# Nanobody variants against the N-terminal domain of RimO

Our target is the MTTase N-terminal domain of the ribosomal protein uS12 methylthiotransferase RimO, from Caldicellulosiruptor saccharolyticus.

Target sequence: VKVGFVSLGCNKNLVDSEIMMGACKEAGFEITPNAEDADVIVINTCGFINDAKQESIDTILEMAEYKNKKCKFLIVTGCLSQRYKDDILKELPEVDAILGVKEMLKLPNVIKKLYE

Starting nanobody, numbered sequentially along the chain: QVQLQESGGGLVQAGGSLRLSCTTSGFSSNIAAMSWFRQAPGEEREFVGEIDSVLDTTRYADSVKGRFTISRDNAKNTFYLQMNSLKTEDTAVYYCARPKKIVISTSPDYYDPWGQGTQVTVSS

Folding the sequences together gives this model.
């Protein structure tokens, strides 16, 4: 299972993405830089900032096109207010899971559950 | 096809205890998370608590923290809500509901399916 990461917004998201990649590698997942090659796409965003919300939605929609090809699951993570989580759930059914900052280290467990 | 069924409701005096059960059937895989909600007459459904084995979390509404405990028995496909130190304001129909996605939310719109509910009445 190959996991691809898309990090949006600030440098903090890049650091959080590297932490999640390490957790995925420790769990036995392979990391890929290419969305076309990913079985799971993880979008890490600071979408709670007003000017980043549309960028996050656009990126989710773009990555969701890969679910018509190789990608099986789409996961959104980051510093997300409950209101933004609710918006994603309502408007973007392609998203299979949403993880806040507190749940980031559970990403390997989330991936394993989605495959069951 | 997929079903949740609550049981264990009834009449209990304030200060008493009651254990609700939520039995699951028709699911193709183990259920990772289950939430309890309650609804008093004329009110909206209110989040009570949730257990999630994927996120390794158990969380409760402030109004019930320290009094209510959620647990599960995988062998029986059953989730439990242990309610202690019951108050008259705990009177409601109690529902179990499964989150639609792997997410932390308290909005009823993001849960499916729901059980039919079980009445809990706490008398003074």
């Amino acid at each position: 299972v190959k996991v691809g990461f898309v990090s949006l917004g600030c440098n903090k998201n890049l650091v959080d993405s590297e932490i999640m990649m390490g957790a995925c590698k420790e769990a036995g997942f392979e990391i890929t830089p290419n969305a076309e090659d990913a079985d799971v796409i993880v979008i890490n965003t600071c979408g709670f900032i007003n000017d980043a919300k549309q960028e996050s939605i656009d990126t989710i929609l773009e990555m969701a096109e890969y679910k018509n090809k190789k990608c099986k699951f789409l996961i959104v993570t980051g510093c997300l207010s409950q209101r933004y989580k609710d918006d994603i759930l309502k408007e973007l059914p392609e998203v299979d899971a949403i993880l806040g900052v507190k749940e980031m280290l559970k990403l390997p467990n989330v991936i394993k559950k989605l495959y069951e | 096809q997929v079903q949740l069924q609550e049981s264990g409701g009834g009449l209990v005096q304030a200060g008493g205890s009651l254990r609700l059960s939520c039995t699951t059937s028709g699911f193709s895989s183990n259920i990772a998370a289950m939430s309890w909600f309650r609804q008093a007459p004329g009110e909206e459904r209110e989040f009570v608590g949730e257990i999630d084995s994927v996120l390794d979390t158990t969380r409760y509404a402030d109004s019930v923290k320290g009094r209510f405990t959620i647990s599960r028995d995988n062998a029986k496909n059953t989730f439990y809500l242990q309610m202690n130190s019951l108050k008259t304001e705990d009177t409601a129909v109690y529902y179990c509901a499964r989150p639609k996605k792997i997410v932390i939310s308290t909005s009823p719109d993001y849960y499916d399916p729901w059980g039919q509910g079980t009445q809990v009445t706490v008398s003074s």

Every structure and outcome here is computed rather than measured, with binding predicted from how a model scores the interface.

## Trial 1: Ile104 to Trp

We begin in the binder's CDR3 loop with Ile104 to Trp, which ranks worse than the start. The isoleucine lies against target Glu103, and its backbone hydrogen-bonds to target Gln82. With tryptophan, the model cannot place the binder reliably. The double ring may be too bulky here, and we keep the starting design.

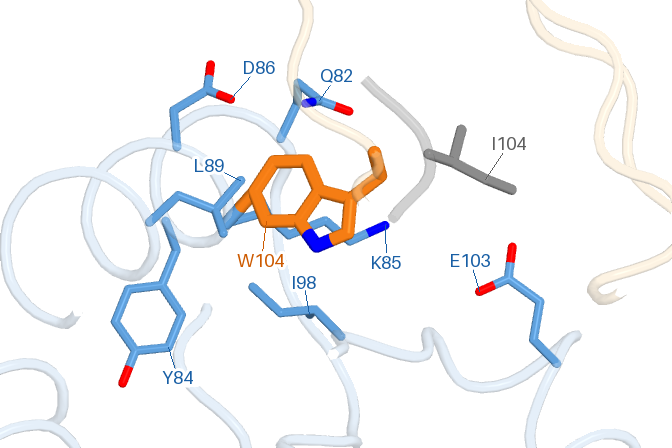
Binder Ile104 to Trp, with the old side chain gray, the new one orange, and target residues including Gln82 and Glu103 blue. The close-ups each come from a single predicted structure, whose polar contacts are dashed; the text counts only contacts that most of the models share.

## Trial 2: Thr58 to Ile, Ile102 to Leu, Val103 to Thr

Together, Thr58 to Ile, Ile102 to Leu and Val103 to Thr rank far worse than the start. Binder Thr58 has no steady contact, but Ile102 nestles among target Ala97, Val110, Lys113 and Leu114, and binder Val103 meets target Leu89 and Ile98. No dependable pose remains. Disturbing these largely nonpolar contacts is a plausible cause, though this trial cannot divide the blame.

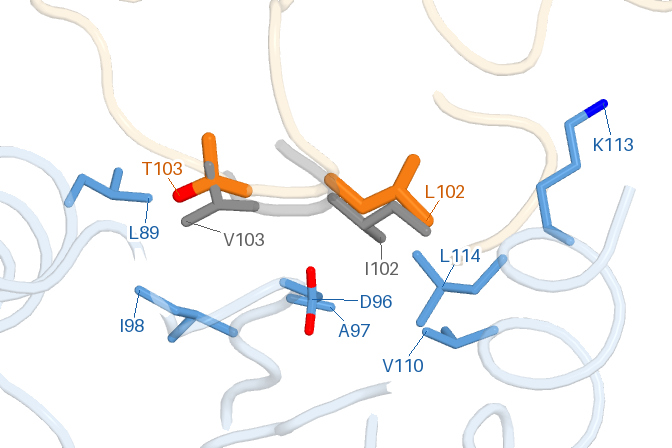
Binder Ile102 to Leu and Val103 to Thr, with target Leu89, Ala97, Ile98 and Val110.

## Trial 3: Lys101 to Asn, Ile104 to His, Ser105 to Thr

Next come Lys101 to Asn, Ile104 to His and Ser105 to Thr, a combination far inferior by the score. In the start, binder Lys101 hydrogen-bonds to the backbone of target Pro93 and Val95, while binder Ile104 and Ser105 engage target Gln82, Glu103 and Asp86. The variant's placement is uncertain. Asparagine may lack lysine's reach, but any of the edits could contribute.

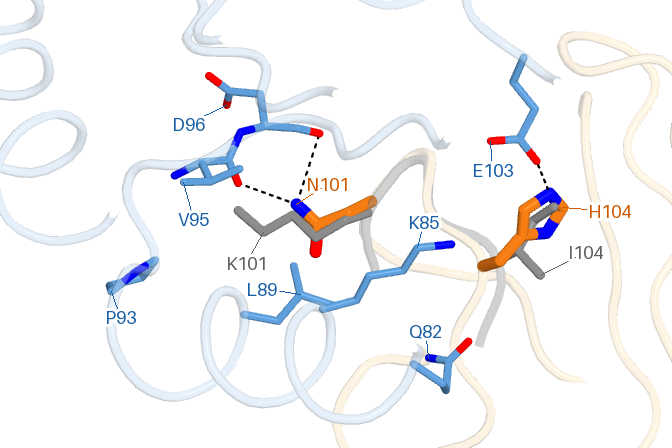
Binder Lys101 to Asn and Ile104 to His, with target Gln82, Pro93, Val95 and Glu103.

## Trial 4: Ile102 to Leu

On its own, Ile102 to Leu is predicted to bind far more weakly than the start. Besides packing its side chain, binder Ile102 makes a backbone-to-backbone hydrogen bond with Ile98, in a target strand. Leucine has the same size but branches one carbon farther out, and it yields no trustworthy pose. That suggests this site is sensitive to shape.

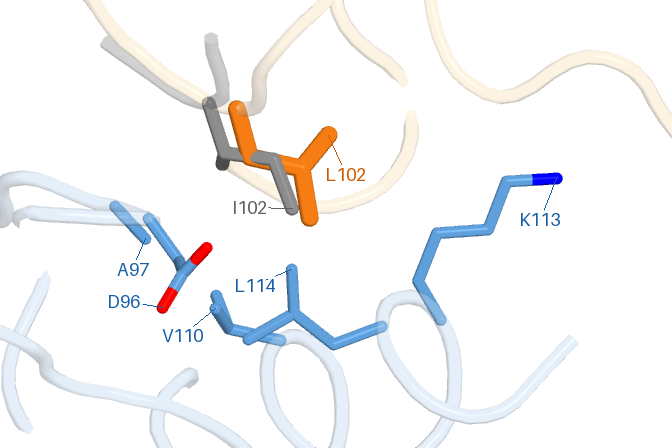
Binder Ile102 to Leu, among target Ala97, Val110, Lys113 and Leu114.

## Trial 5: Ile102 to His

At the same position, Ile102 to His is computed to be strongly unfavorable. A flat, polar ring replaces the hydrocarbon that sits between target Ala97 and the helix bearing Val110 and Leu114, and the model settles on no clear arrangement. Histidine probably matches neither the shape nor the oily character of this spot.

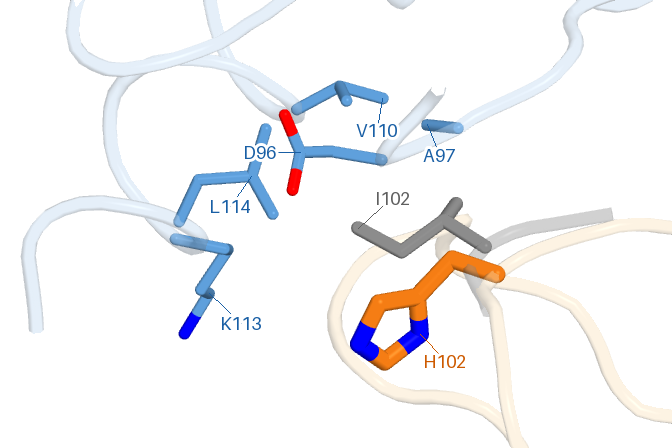
Binder Ile102 to His, beside target Ala97, Val110 and Leu114.

## Trial 6: Ile102 to Met

Ile102 to Met ranks worse, so the start remains the best design so far. Isoleucine's packing between the target's strand and helix again gives way to an uncertain pose. The penalty is smaller than with leucine or histidine, perhaps because a flexible, nonpolar chain can partly adapt to the space.

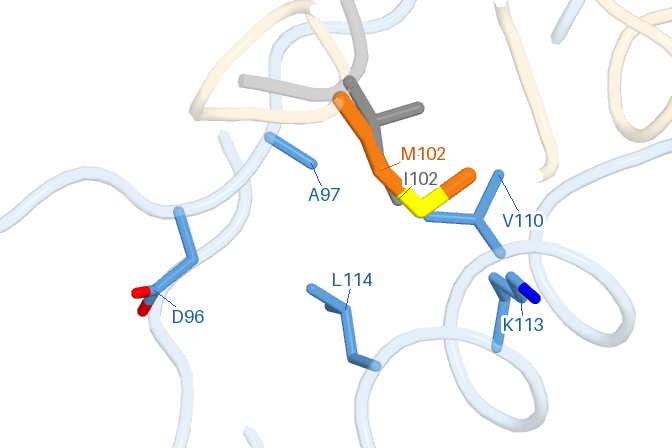
Binder Ile102 to Met, with target Ala97, Val110, Lys113 and Leu114.

## Trial 7: Tyr110 to Phe

Farther along CDR3, Tyr110 to Phe ranks far better and becomes the best design so far. The tyrosine hydrogen-bonds to the backbone of target Asp86 and leans on target Leu89. Phenylalanine gives up that bond and packs against target Asp86, Leu89 and Lys90.

The only chemical difference is a hydroxyl group. We can infer that the ring sits more comfortably against this helix without it, and that a hydrogen bond does not always repay the cost of taking a polar group out of water.

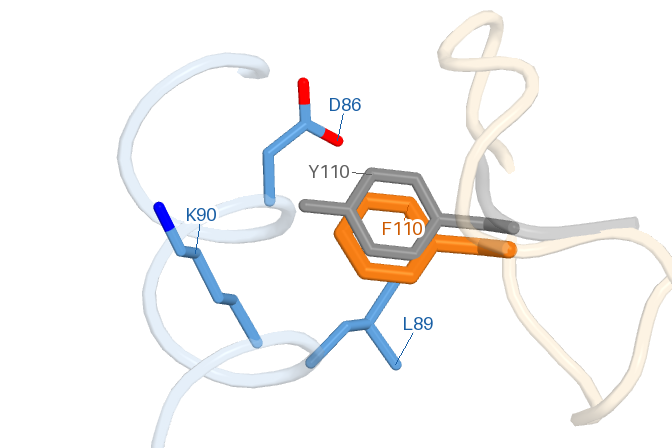
Binder Tyr110 to Phe, alongside target Asp86, Leu89 and Lys90.

## Trial 8: Leu55 to His, Asp56 to Gln, Ile102 to Trp

With binder Phe110 carried forward, Leu55 to His, Asp56 to Gln and Ile102 to Trp rank far worse. In CDR2, Leu55 normally touches target Glu103, and Asp56 forms a salt bridge with target Lys106. The variant removes the aspartate's charge, puts a large ring at the sensitive binder position 102, and has no reliable pose. We cannot separate these effects.

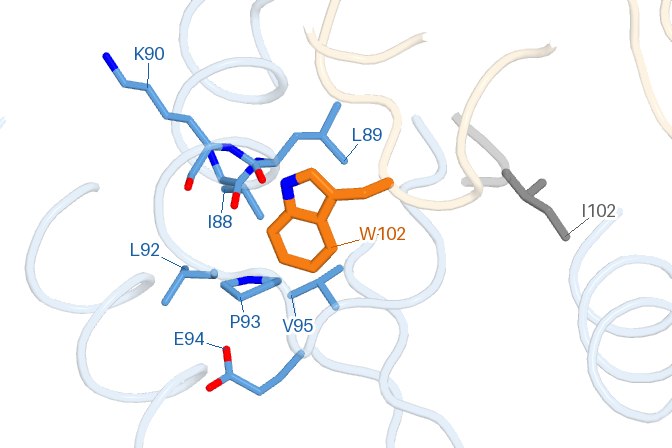
Binder Ile102 to Trp, with the variant laid onto the earlier design's pose and target Leu89, Lys90, Pro93 and Val95 drawn.

## Trial 9: Leu55 to Val

Taken alone, Leu55 to Val is far inferior by the score. Leucine reaches target Glu103, whereas with valine the binder cannot be positioned with confidence. Valine is shorter and branches next to the backbone, so it may fall short or alter the loop. The one known partner hardly explains so large a loss.

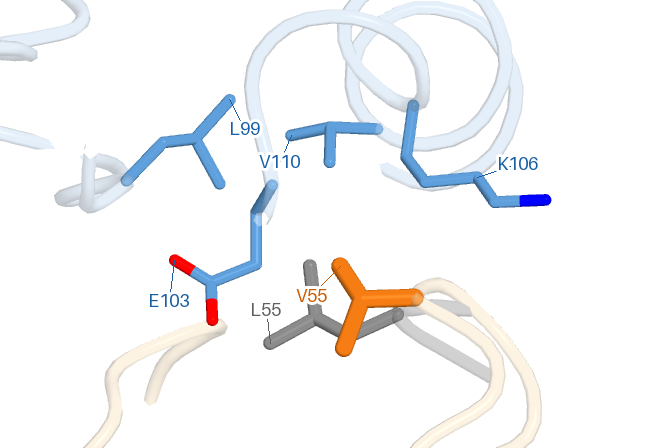
Binder Leu55 to Val, near target Leu99, Glu103, Lys106 and Val110.

## Trial 10: Val54 to Met

Next door, Val54 to Met is predicted to bind much more weakly. The compact valine fits against Asn109, Val110 and Lys113 on a target helix, while methionine leaves the complex poorly defined. A reasonable reading is that the loop lies too close to the helix to accommodate a longer chain.

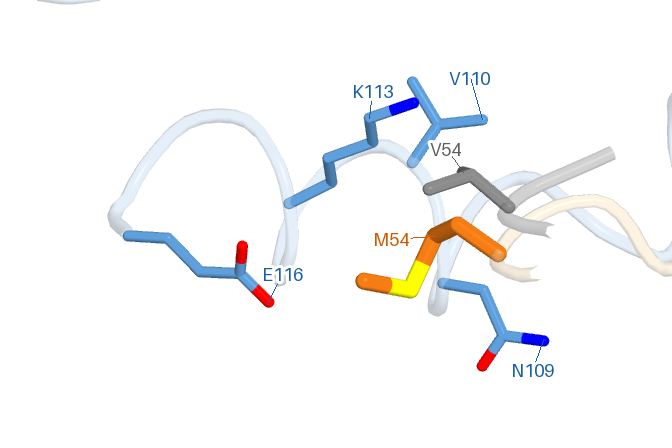
Binder Val54 to Met, with target Asn109, Val110 and Lys113.

## Trial 11: Thr58 to Ile

Thr58 to Ile ranks about the same as the best design so far and is not carried forward. Neither side chain keeps a lasting contact with the target, which fits the neutral result. It also suggests that this edit contributes little to the loss in trial 2.

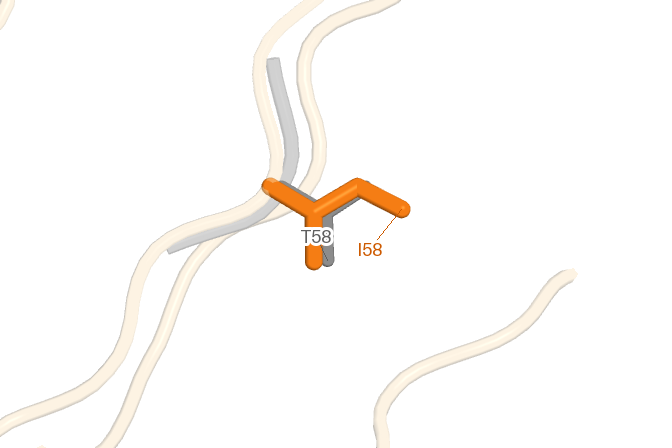
Binder Thr58 to Ile, with no target residue close enough to be drawn.

## Trial 12: Ile102 to Thr

Back in CDR3, Ile102 to Thr is computed to be highly unfavorable. Threonine branches where isoleucine does, but it is smaller and offers a hydroxyl to the site lined by target Ala97, Val110 and Leu114. No convincing pose emerges. Branching alone is apparently insufficient, and nonpolar bulk seems to matter too.

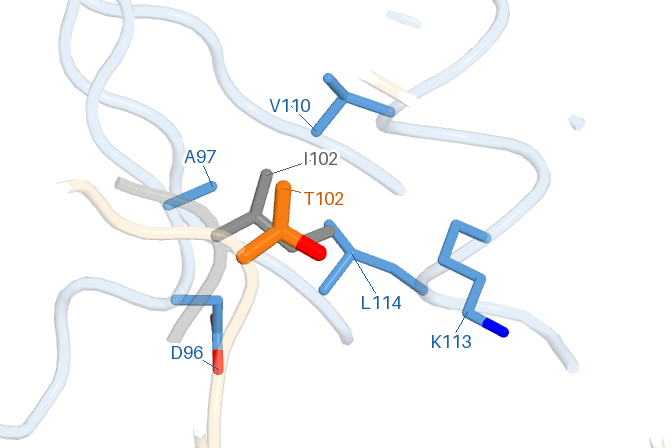
Binder Ile102 to Thr, among target Ala97, Val110, Lys113 and Leu114.

## Trial 13: Ser29 to Thr, Ile102 to Leu, Ser105 to Gly

The combination of Ser29 to Thr, Ile102 to Leu and Ser105 to Gly ranks far worse. Beforehand, binder Ser29 only grazes target Lys113, and binder Ser105 hydrogen-bonds to target Asp86. Afterward, the pose is too uncertain to read. Leucine's effect in trial 4 could account for this, although the other edits may add to it.

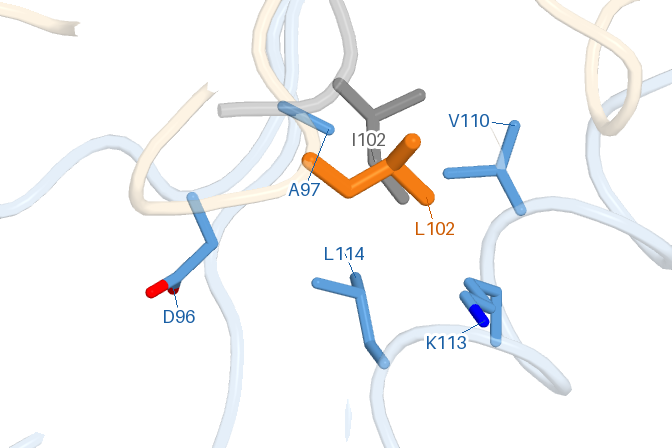
Binder Ile102 to Leu, with target Ala97, Val110 and Leu114.

## Trial 14: Thr106 to Leu

Thr106 to Leu is inferior by the score. Threonine just brushes target Gln82, and leucine packs against it. Binder Arg59 also gains a hydrogen bond to that glutamine, and binder Val103 reaches target Lys85, but binder Ile104 loses its packing on target Glu103. The rearrangement may cost more than it brings, though the contacts do not settle why. We keep the threonine.

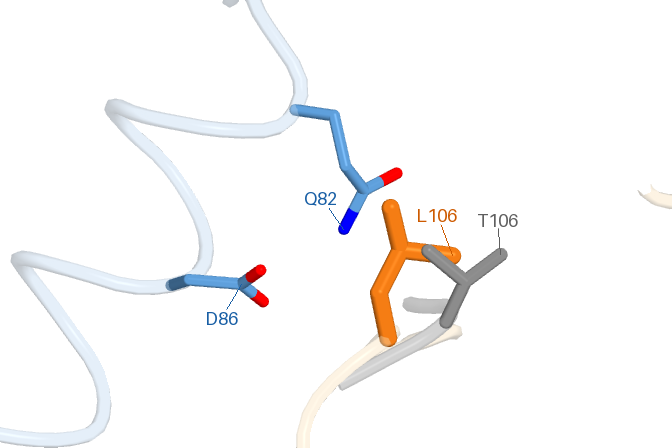
Binder Thr106 to Leu, near target Gln82 and Asp86.

## Trial 15: Ser105 to Thr

Ser105 to Thr is predicted to bind more tightly, and it joins Phe110 in the best design so far. Both side chains hydrogen-bond to target Asp86, so the contacts do not explain the gain. The extra methyl group might steady the loop. Notice that this edit is also part of trial 3, where any benefit is hidden by its companions.

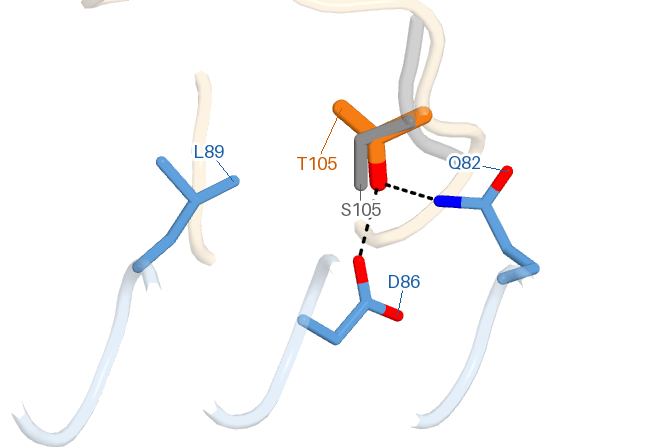
Binder Ser105 to Thr, with target Gln82, Asp86 and Leu89.

## Trial 16: Lys101 to Gly

With Lys101 to Gly, the design ranks far worse. The lysine lies along target Leu89, Val95 and Asp96 and hydrogen-bonds to the backbone of target Pro93 and Val95. Glycine keeps only a glancing contact with Asp96. Binder Ile102 gains a backbone bond to that aspartate, while binder Ile104 loses one to target Lys85. Lysine's long stem and charged tip both appear useful, and glycine may also loosen the loop.

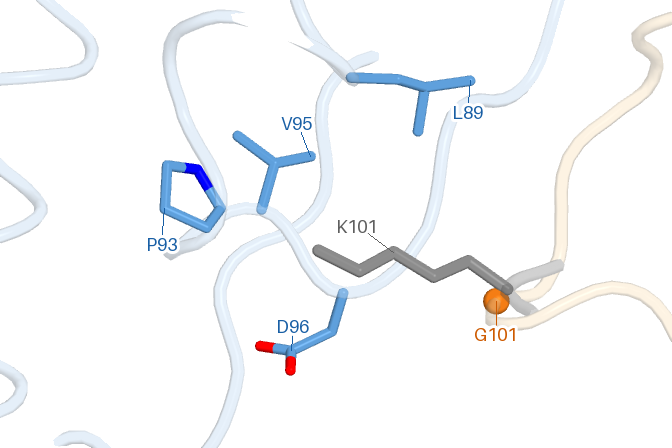
Binder Lys101 to Gly, beside target Leu89, Pro93, Val95 and Asp96.

## Trial 17: Asn30 to Ser, Ser107 to Asn, Asp109 to Glu

Asn30 to Ser, Ser107 to Asn and Asp109 to Glu are together superior by the score, and all are carried forward. In CDR1, Ser30 retains the asparagine's backbone hydrogen bond to target Lys113 and adds side-chain bonds to target Lys113 and Glu116. Binder Asn107 hydrogen-bonds to target Asp86, which the serine scarcely reaches. Binder Glu109 lightly touches target Lys90, where the aspartate has no steady partner.

In exchange, the hydrogen bonds from binder Ile104 to target Gln82 and from binder Thr105 to target Asp86 disappear. The new polar network seems a better match overall, but no single edit can take the credit.

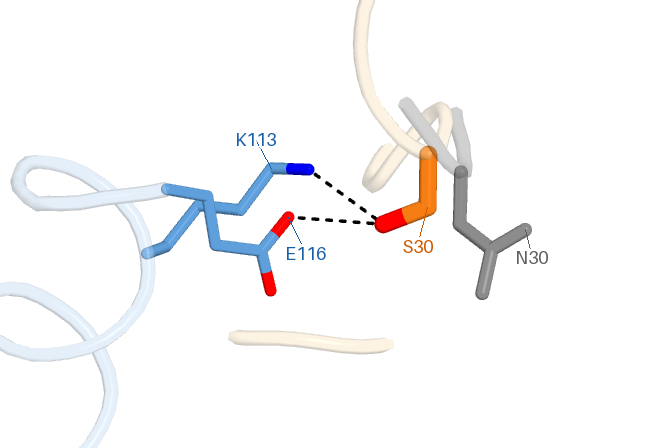
Binder Asn30 to Ser, with target Lys113 and Glu116.

## Trial 18: Ser29 to Val, Leu55 to Phe, Phe110 to Arg

Ser29 to Val, Leu55 to Phe and Phe110 to Arg are jointly computed to be very unfavorable. Binder Ser29 only skims target Lys113 and Glu116, but binder Leu55 rests on target Glu103, and binder Phe110 covers target Asp86, Leu89 and Lys90. The variant has no well-defined pose. Extra bulk in CDR2 or a positive charge near target Lys90 could be responsible, though neither is tested alone.

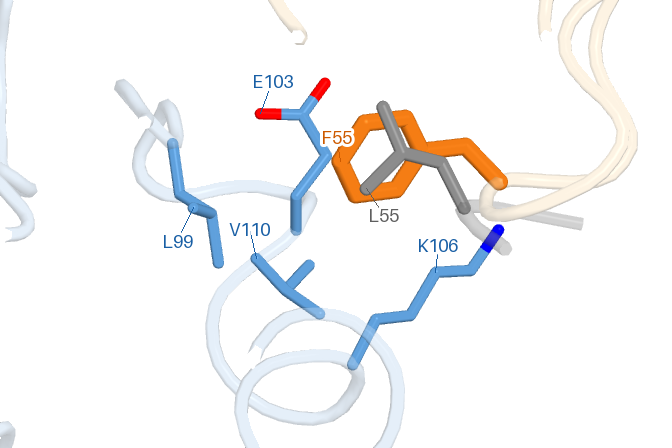
Binder Leu55 to Phe, near target Leu99, Glu103, Lys106 and Val110.

## What the predictions favor

The overall best design comes from trial 17 and ranks far better than the start. It carries Asn30 to Ser, Ser105 to Thr, Ser107 to Asn, Asp109 to Glu and Tyr110 to Phe, and its interface is predicted with confidence.

Final sequence: QVQLQESGGGLVQAGGSLRLSCTTSGFSSSIAAMSWFRQAPGEEREFVGEIDSVLDTTRYADSVKGRFTISRDNAKNTFYLQMNSLKTEDTAVYYCARPKKIVITTNPEFYDPWGQGTQVTVSS

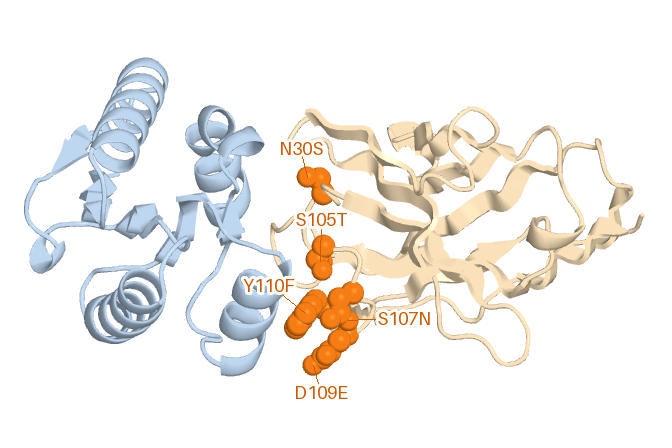
The whole final complex, with the target pale blue, the binder pale orange, and side chains that differ from the start as orange spheres.

So what does this target want? The predictions favor a CDR3 anchored along the target strand around Ile98. On the binder, that means a long lysine at 101 reaching the target's backbone, isoleucine at 102 between strand and helix, and aliphatic side chains at 103 and 104. At binder position 110, they prefer phenylalanine's plain ring against target Leu89 and its neighbors.

Around that core, the favored binder keeps compact Val54, longer Leu55, and an acidic Asp56 facing target Lys106. Its small polar residues supply hydrogen bonds: Ser30 to target Lys113 and Glu116, Thr105 to target Gln82, and Asn107 to target Asp86. Binder positions 30, 56, 103 and 107 are only varied in combinations, so their preferences are less certain.

The predictions argue against replacing binder Ile102, even with leucine, against enlarging binder positions 54, 104 or 106, and against shortening 55 or 101. They reward a close fit of shape and chemistry, which added contacts alone do not guarantee.